Nanobody mutations against the 3-isopropylmalate dehydratase small subunit

Target, the 3-isopropylmalate dehydratase small subunit: MNFKGNVWKFGDDVSTDAIIPGKYKFDTLDMDKLARHTMEGIDPNFYDKIEEGDLIVSGKNFGCGSSREQAPLVIKHSGISCVLAEGFSRIFYRNSINVGLPILEVPGISDKVEEGDNLSVDIEEGKIVNLTKDEEYKAEPLPDSMLEVLLSGGLSNYIKKHGGFEWDTK

Starting nanobody, numbered sequentially along the chain: DVQLVESGGGVVQPGGSLRLSCVASGYTFSLLLMGWYRQAPGKEREKVAHIKTNGDTYYADSAKGRFTISRDESKNTVYLQMNSLRPEDTAAYYCRARENRGSDYYWGQGTLVTVSS

The two are predicted to dock like this:
Amino acid sequence: MNFKGNVWKFGDDVSTDAIIPGKYKFDTLDMDKLARHTMEGIDPNFYDKIEEGDLIVSGKNFGCGSSREQAPLVIKHSGISCVLAEGFSRIFYRNSINVGLPILEVPGISDKVEEGDNLSVDIEEGKIVNLTKDEEYKAEPLPDSMLEVLLSGGLSNYIKKHGGFEWDTK
Amino acid sequence: DVQLVESGGGVVQPGGSLRLSCVASGYTFSLLLMGWYRQAPGKEREKVAHIKTNGDTYYADSAKGRFTISRDESKNTVYLQMNSLRPEDTAAYYCRARENRGSDYYWGQGTLVTVSS
């Protein structure tokens, strides 16, 4: 699972309300329509400006606030390929894996990467290559069970494929 | 690899119109994110517009309201309709393609647009 794209950079404490304002959760269940509002709490033009395959780079505590699965879902459906952050809220981390949004924790990434940088990301190996700066970074690895859920496209697909939970079967 | 061929550039008076075309091959066209960029003499290349695989569009502020990007799946072609042209729109215009899953960027060779009296 490999991604390459332009970086859109944010800071610390990006809340679920910043990712998708709460007013939209009651309007529609159409994820393509909701995804047009991705990051609207910080940048109302974000969806229009990004290209499919681009990446989010952020600081600490990404996805703080409420436990809404809509937050990682709209990021996934917006065309963002993965989120690289110094850290995620615990609930956002779990929800991202469950909905099949690739994420990696990358220590110090906020100091190393600028908006507009082009990155290559290998999710399975946790390897990030900054093609703009000719640098390499190493992410905290995903546990094998979470990686399998992610590679299946999310928890629902993982369950269908395996007839139930197969965590730690090996 | 994706191959891109632009056409439709030329010389036009201020207030005039041009339509640029870019024919793509070497990949499934419906899976390409397509865009137009331009580079004026002595300036850096800048995005003008893009059209996503779902048809959603983006325009730079300099292009909004005057330029329209569109795609024709039957001809593997992306267009840039440029209306109300100004001398500052004078540039080489480049088609760019990208696969929807983070592949490399592919560039055409460009087509020249000159807006002058």
């Amino acid at each position: 699972m490999n991604f390459k794209g332009n970086v859109w950079k944010f800071g610390d404490d990006v809340s679920t309300d910043a990712i998708i304002p709460g007013k939209y959760k009651f309007d529609t269940l159409d994820m393509d329509k909701l995804a047009r509002h991705t990051m609207e709490g910080i940048d109302p033009n974000f969806y229009d400006k990004i290209e499919e395959g681009d990446l989010i780079v952020s600081g600490k505590n990404f996805g703080c606030g409420s436990s809404r699965e809509q937050a990682p879902l709209v990021i996934k459906h917006s065309g963002i390929s993965c989120v690289l952050a110094e850290g995620f809220s615990r609930i956002f981390y779990r929800n991202s894996i469950n909905v099949g949004l690739p994420i990696l924790e990358v220590p110090g990434i906020s100091d190393k990467v600028e908006e507009g940088d082009n990155l290559s990301v290998d999710i399975e190996e946790g390897k990030i290559v900054n093609l703009t700066k000719d640098e390499e970074y190493k992410a905290e690895p995903l546990p094998d069970s979470m990686l399998e859920v992610l590679l299946s496209g999310g928890l629902s697909n993982y369950i269908k494929k395996h007839g139930g939970f197969e965590w730690d079967t090996k | 690899d994706v191959q891109l061929v632009e056409s439709g550039g030329g010389v036009v008076q201020p207030g005039g119109s041009l339509r640029l075309s870019c024919v793509a091959s070497g990949y499934t066209f419906s899976l390409l994110l397509m865009g137009w960029y331009r580079q004026a003499p002595g300036k850096e290349r800048e995005k003008v517009a893009h059209i996503k695989t779902n048809g959603d569009t983006y325009y730079a502020d300099s292009a909004k309201g005057r330029f329209t990007i569109s795609r024709d799946e039957s001809k593997n072609t992306v267009y840039l309709q440029m209306n109300s042209l100004r001398p500052e729109d004078t540039a080489a215009y480049y088609c760019r393609a990208r696969e929807n899953r983070g592949s490399d960027y592919y560039w055409g060779q460009g087509t020249l647009v000159t807006v002058s009296s």

All structures and binding changes were predicted by computation, and none was confirmed by measurement.

1. The first trial made H50G and D56S in CDR2 and G102Y in CDR3. H50 had hydrogen-bonded to the target's D48 backbone, D56 had engaged target R36 and Y47, and G102 had grazed target F3 and K4. Prediction suggested far poorer binding than for the starting design, our initial reference. The pose shifted: G50 lost contact, S56 kept only a hydrogen bond to R36, and Y102 lay against target M1 and F3. The new aromatic contacts apparently could not replace the CDR2 anchors.

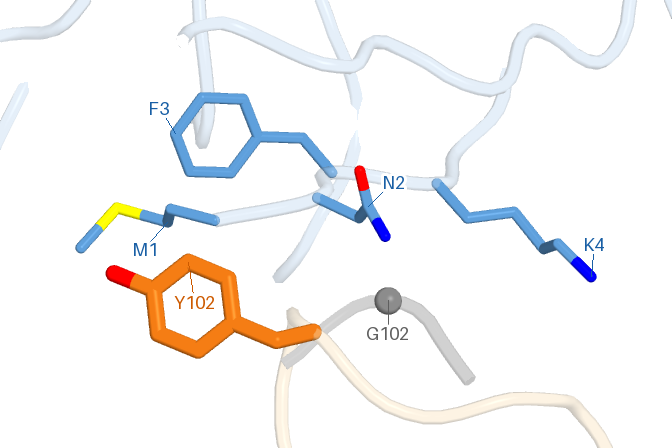
G102Y near target M1, N2, F3 and K4, with the old side chain gray, the new one orange and target residues blue. Only one of the repeated predictions is pictured each time, with dashes for its possible hydrogen bonds; only those that persist from model to model count as bonds in the text.

2. Next came T57S and G102T, at positions that had brushed target D48 and target F3 and K4, respectively. Versus the reference, this pair was predicted to bind better, and it became the new reference. Neither new side chain made much contact, but binder H50 gained contacts with target K49, I50 and E51, while binder R98 lost some. The benefit may have been indirect.

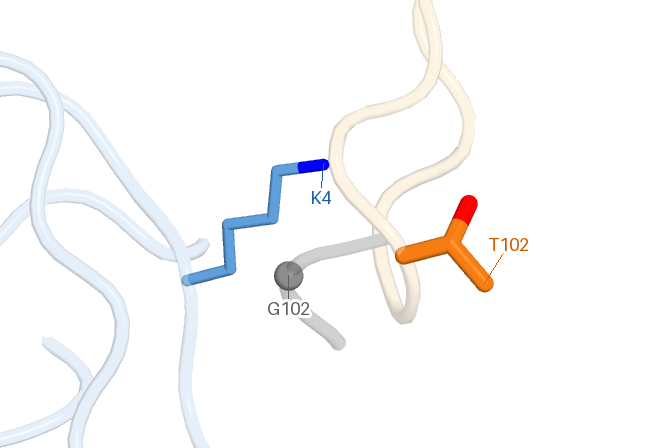
G102T beside target K4.

3. This trial combined L33V in CDR1 with R98H and T102S in CDR3. L33 had rested against target E52, R98 had formed salt bridges with target E51 and D54, and T102 had skimmed target K4. The variant was expected to bind about as tightly as the reference, which stayed. V33 touched both glutamates, H98 hydrogen-bonded to E51, and binder S103 and D104 gained contacts with K4. These gains perhaps offset the lost salt bridges.

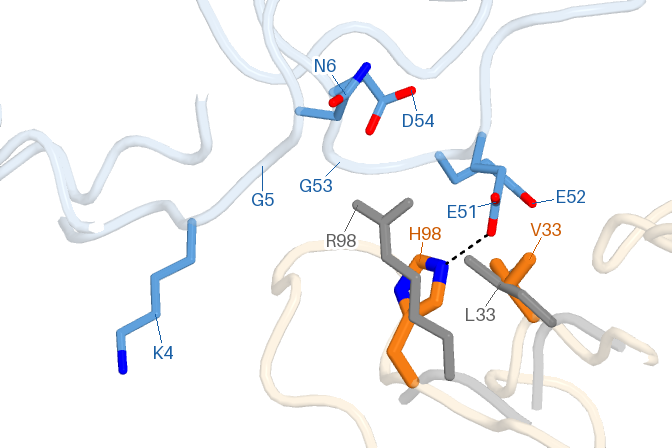
R98H and L33V with target K4, E51, E52 and D54.

4. D56P and D104S replaced two aspartates. D56 had paired with target R36 and hydrogen-bonded to target Y47, and D104 had paired with target K4. With these mutations, the binder ranked far below the reference in predicted binding. P56 merely leaned on R36, and S104 had no lasting contact. Removing the negative partners of both basic residues probably explained the drop.

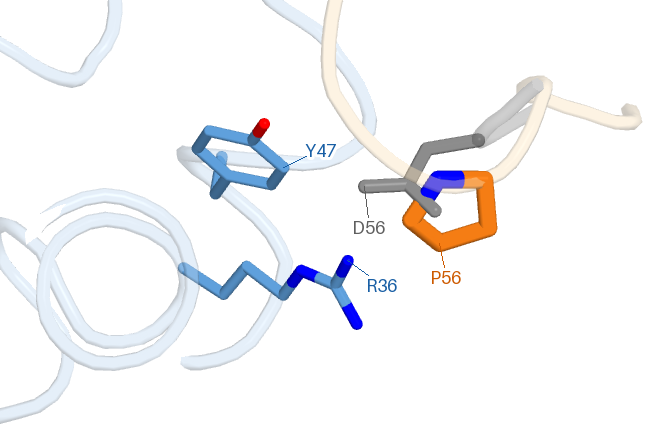
D56P with target R36 and Y47.

5. Here we had S57T, R98H and N100Y. S57 had grazed target D48, R98 had bridged to target E51 and D54, and N100, in CDR3, had made no lasting contact. The predicted effect on binding was an improvement, and all three mutations entered the reference. H98 hydrogen-bonded to E51 and Y100 lay against target E52, although binder D104 lost its salt bridge. Since R98H had also appeared in a neutral trial, the added tyrosine surface was a plausible, unproven source of the gain.

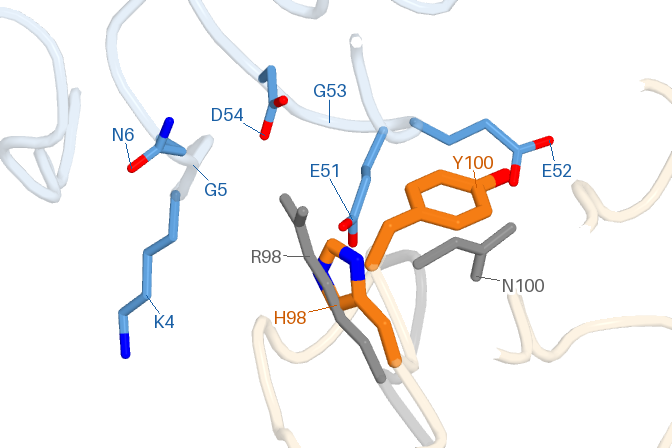
R98H and N100Y with target K4, E51, E52 and D54.

6. H50E, K52R and Y100S were examined together. H50 had contacted target D48 and K49, K52 in CDR2 had hydrogen-bonded to the backbone of target Y47 and I50, and Y100 had rested on target E52. Predicted binding was greatly diminished, and no reliable pose emerged. A glutamate so close to target D48 and E51 may have been repelled, though the other mutations could have contributed.

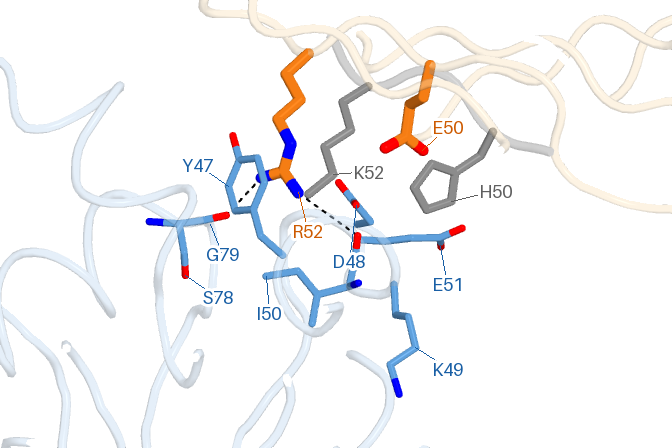
K52R and H50E with target residues Y47 to E51, S78 and G79.

7. Then came L31S, at a CDR1 position without steady contact, and K52R, at the lysine that bound the backbone of target Y47 and I50. Modelling suggested poorer binding than for the reference. S31 stayed out of contact. R52 kept the backbone bonds and also reached target S78 and E52, but binder H50 came away from target K49. The bulkier arginine may have disturbed its neighbors, or L31 may have supported its own loop.

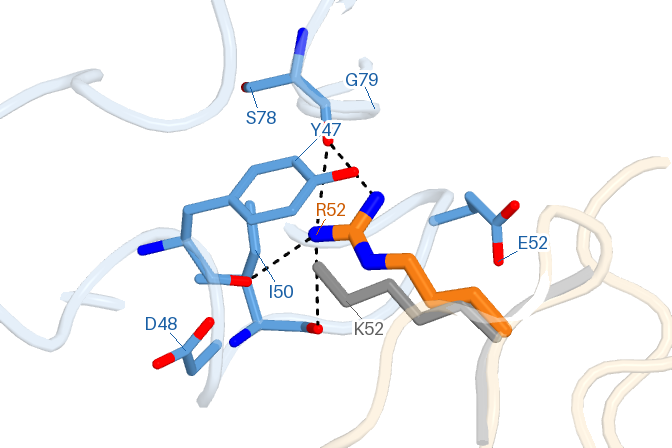
K52R with target Y47, I50, E52 and S78.

8. This trial made D56N, with S103D and Y105K in CDR3. D56 had held target R36 and Y47, S103 had lain against target K4, and Y105 had brushed target E51. Versus the reference, the variant was predicted to bind far worse, and it could not be placed confidently. Asparagine keeps aspartate's shape without its charge, so losing the R36 salt bridge was one plausible cause.

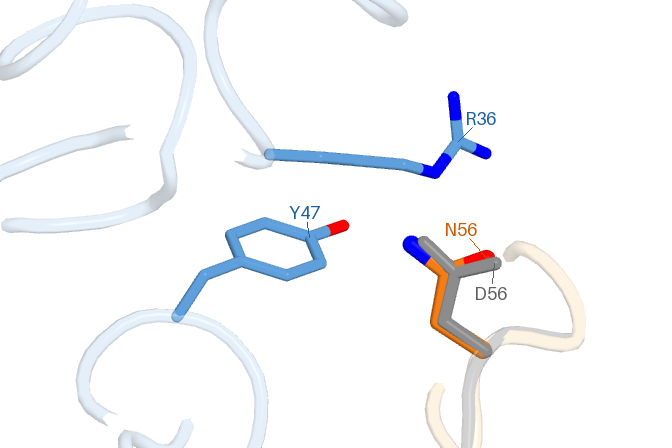
D56N, laid onto the reference pose, with target R36 and Y47.

9. L33V and S103G shortened two residues that had touched target E51 and K4, respectively. The variant was predicted to bind more tightly than the reference, and replaced it. V33 still met E51, while G103 only skimmed K4. In CDR2, binder H50 gained a hydrogen bond to E51, and binder K52 and T53 gained contacts with target E52. The smaller residues may have let that loop settle more closely.

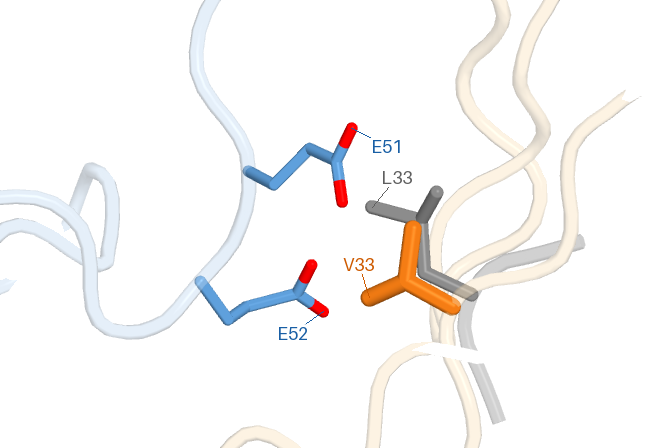
L33V with target E51 and E52.

10. Next were H98M and G103E. H98 had hydrogen-bonded to target E51, and G103 had grazed target K4. With this pair, the binder was predicted to rank far below the reference, and no dependable pose was found. Methionine cannot donate the hydrogen bond that histidine offered, and the added glutamate may have been unwelcome on this largely acidic surface.

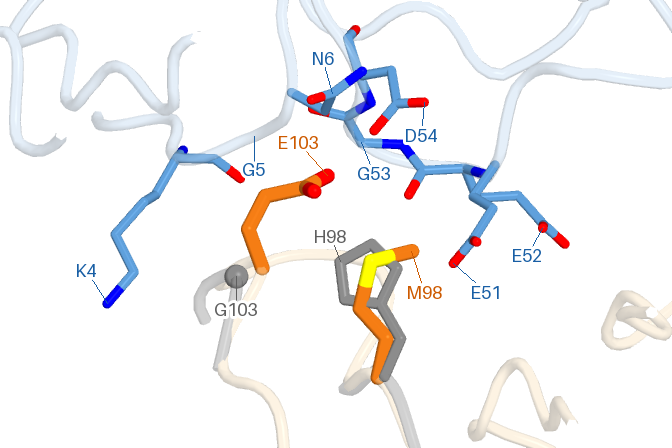
H98M and G103E, laid onto the reference pose, with target K4, E51, E52 and D54.

11. H50Q and T53Y both changed CDR2. H50 had contacted target D48, K49 and E51, and T53 had hydrogen-bonded to target E52 through backbone and side chain. The computed effect on binding was a large reduction, with no trustworthy pose. Glutamine may have been a poor substitute for the compact histidine ring, or tyrosine too large for the threonine's place.

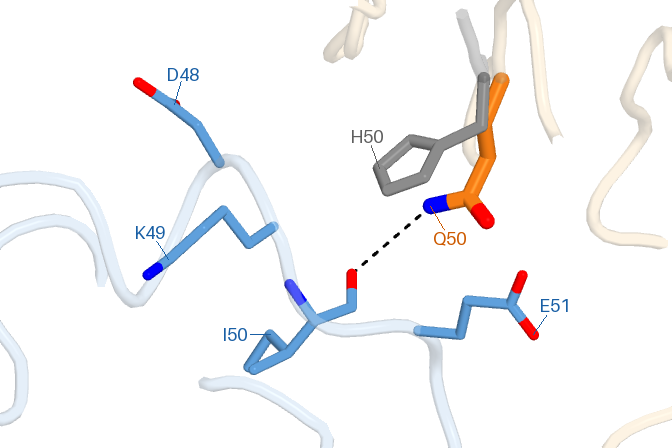
H50Q with target D48, K49, I50 and E51.

12. Here V33L and N54Y were examined. V33 had touched target E51, and N54, in CDR2, had hydrogen-bonded to target Y47. Predicted binding was sharply diminished. L33 still met E51, but Y54 lost the bond and only brushed target E52, while binder H50, K52 and T53 shed the contacts gained in trial 9. Leucine had served in earlier references, so the bulky tyrosine was the likelier main cause.

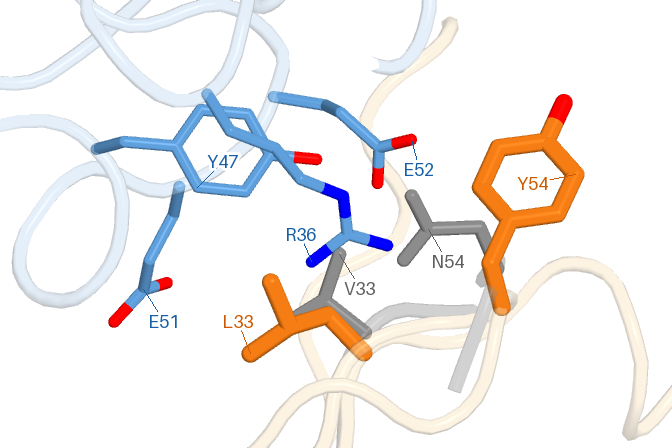
V33L and N54Y with target R36, Y47, E51 and E52.

13. This trial combined T57M, R96L and Y105N. T57 had grazed target D48, R96 in CDR3 had formed a salt bridge with target E51, and Y105 had lightly touched target N6, E51, D54 and N118. Modelling suggested far poorer binding and gave no convincing pose. Leucine offers nothing to a carboxylate, so the loss of R96 seemed the strongest explanation.

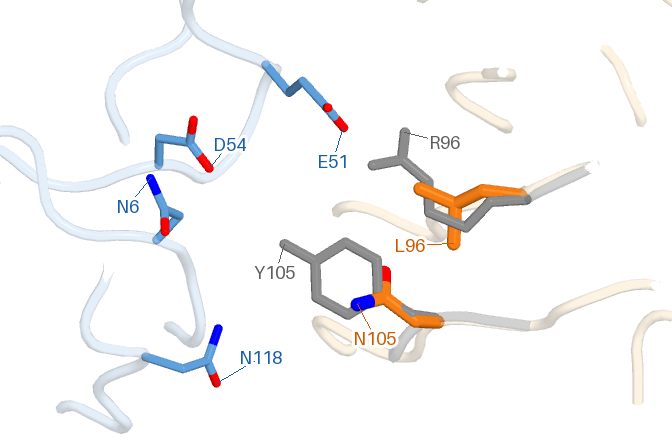
Y105N and R96L, laid onto the reference pose, with target N6, E51, D54 and N118.

14. H50N, T57H and R96A followed. H50 and R96 had both bonded to target E51, while T57 had only skimmed target D48. Versus the reference, the variant was predicted to bind far worse, and its placement was uncertain. Shortening both partners of E51 at once probably left that glutamate poorly satisfied.

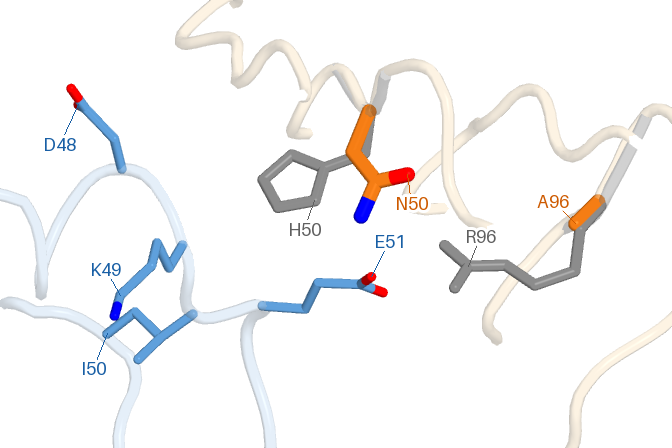
H50N and R96A, laid onto the reference pose, with target D48, K49, I50 and E51.

15. Then came K52R, T102P and G103S. K52 had bound the backbone of target Y47 and I50, and the two CDR3 residues had brushed target K4. The variant was expected to bind much less tightly than the reference. R52 formed a salt bridge with target E52, S103 bonded to the K4 backbone, and P102 lost contact. However, R52 gave up the lysine's backbone bonds, and binder H50 released target D48 and K49. The new contacts apparently came at the expense of the CDR2 fit.

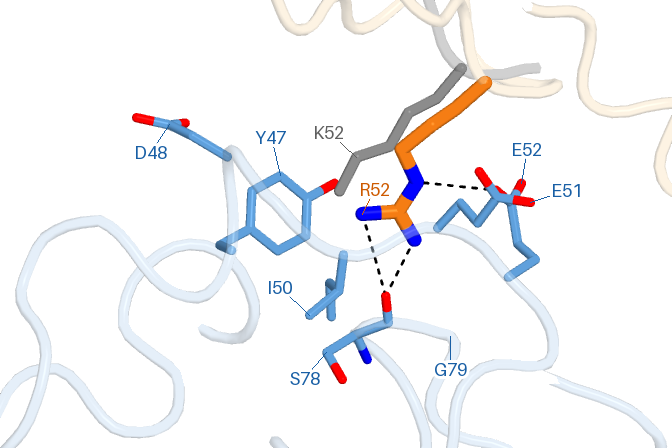
K52R with target Y47, I50, E51, E52 and S78.

16. Y100L and T102L placed leucines in CDR3, where Y100 had rested on target E52 and T102 had grazed target K4. With them, the binder ranked below the reference in computed binding. Each leucine touched the same residue as its predecessor, so the contacts did not explain the decline. Purely nonpolar side chains may suit these charged surroundings less well.

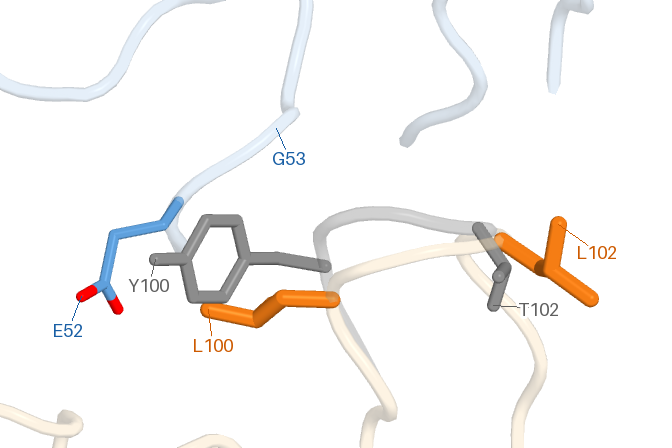
Y100L and T102L with target E52 and G53.

17. G103S and D104N changed neighbors facing target K4, which G103 had skimmed and D104 had held in a salt bridge. The predicted effect on binding was a large reduction. S103 hydrogen-bonded to K4, but N104 scarcely reached it, and binder K52 and T53 lost contacts with target E52. The missing charge may have mattered, as may the reversal of S103G, since trial 5 had improved despite losing this bridge.

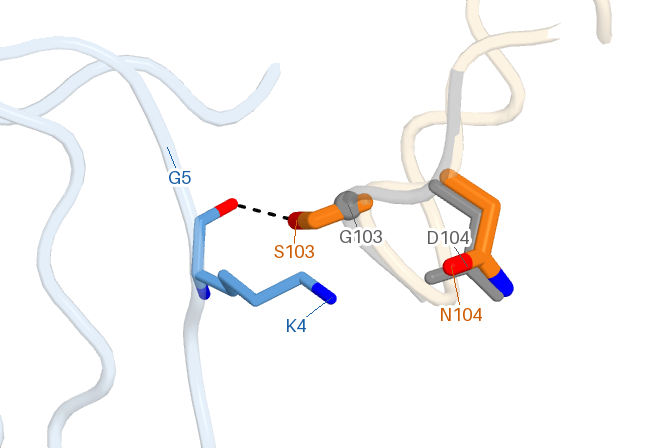
G103S and D104N with target K4 and G5.

18. T53R, Y58H and G103Q were examined together. T53 had hydrogen-bonded to target E52, Y58 in CDR2 had lain against target D48 and K49, and G103 had brushed target K4. Predicted binding was greatly diminished. R53 traded the threonine's contacts for a salt bridge to E52, H58 kept the tyrosine's partners, and Q103 reached K4 and E52, while binder D104 lost its bridge to K4. The longer side chains plausibly disrupted a close fit.

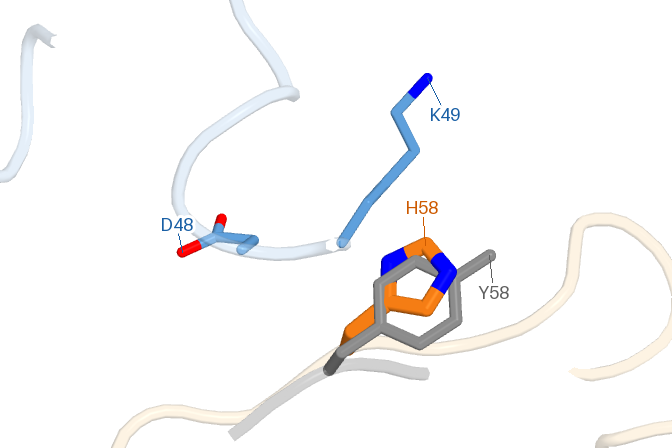
Y58H with target D48 and K49.

The best design overall was the reference from trial 9, carrying L33V, R98H, N100Y, G102T and S103G. It had a confidently modelled interface and was predicted to bind far better than the start.

Final nanobody: DVQLVESGGGVVQPGGSLRLSCVASGYTFSLLVMGWYRQAPGKEREKVAHIKTNGDTYYADSAKGRFTISRDESKNTVYLQMNSLRPEDTAAYYCRAHEYRTGDYYWGQGTLVTVSS

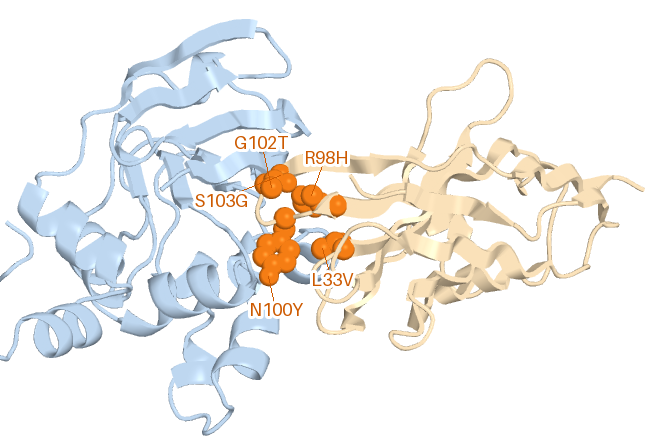
The final complex, with the target pale blue, the binder pale orange and side chains that differ from the start as orange spheres.

So what did this target want? The predictions favored a binder that surrounded target E51 with positive charges and hydrogen-bond donors: framework K47, H50, R96 and H98, with a small V33 alongside. They favored an intact CDR2 along the target's Y47 to E52 stretch, with H50 and K52 bonding to its backbone, compact polar T53 and N54 meeting target E52 and Y47, and aromatic Y58 covering target D48 and K49. They also favored aspartates at binder positions 56 and 104, opposite target R36 and K4, and in CDR3 a tyrosine at 100 against target E52, threonine at 102 and glycine at 103.

They disfavored variants that replaced H50, removed the charge at binder positions 56, 96 or 104, put arginine at 52, or added bulk at 53, 54 or 103. Because mutations always came in groups, these preferences remained inferences, but new salt bridges repeatedly failed to lift predicted binding when the existing CDR2 contacts suffered.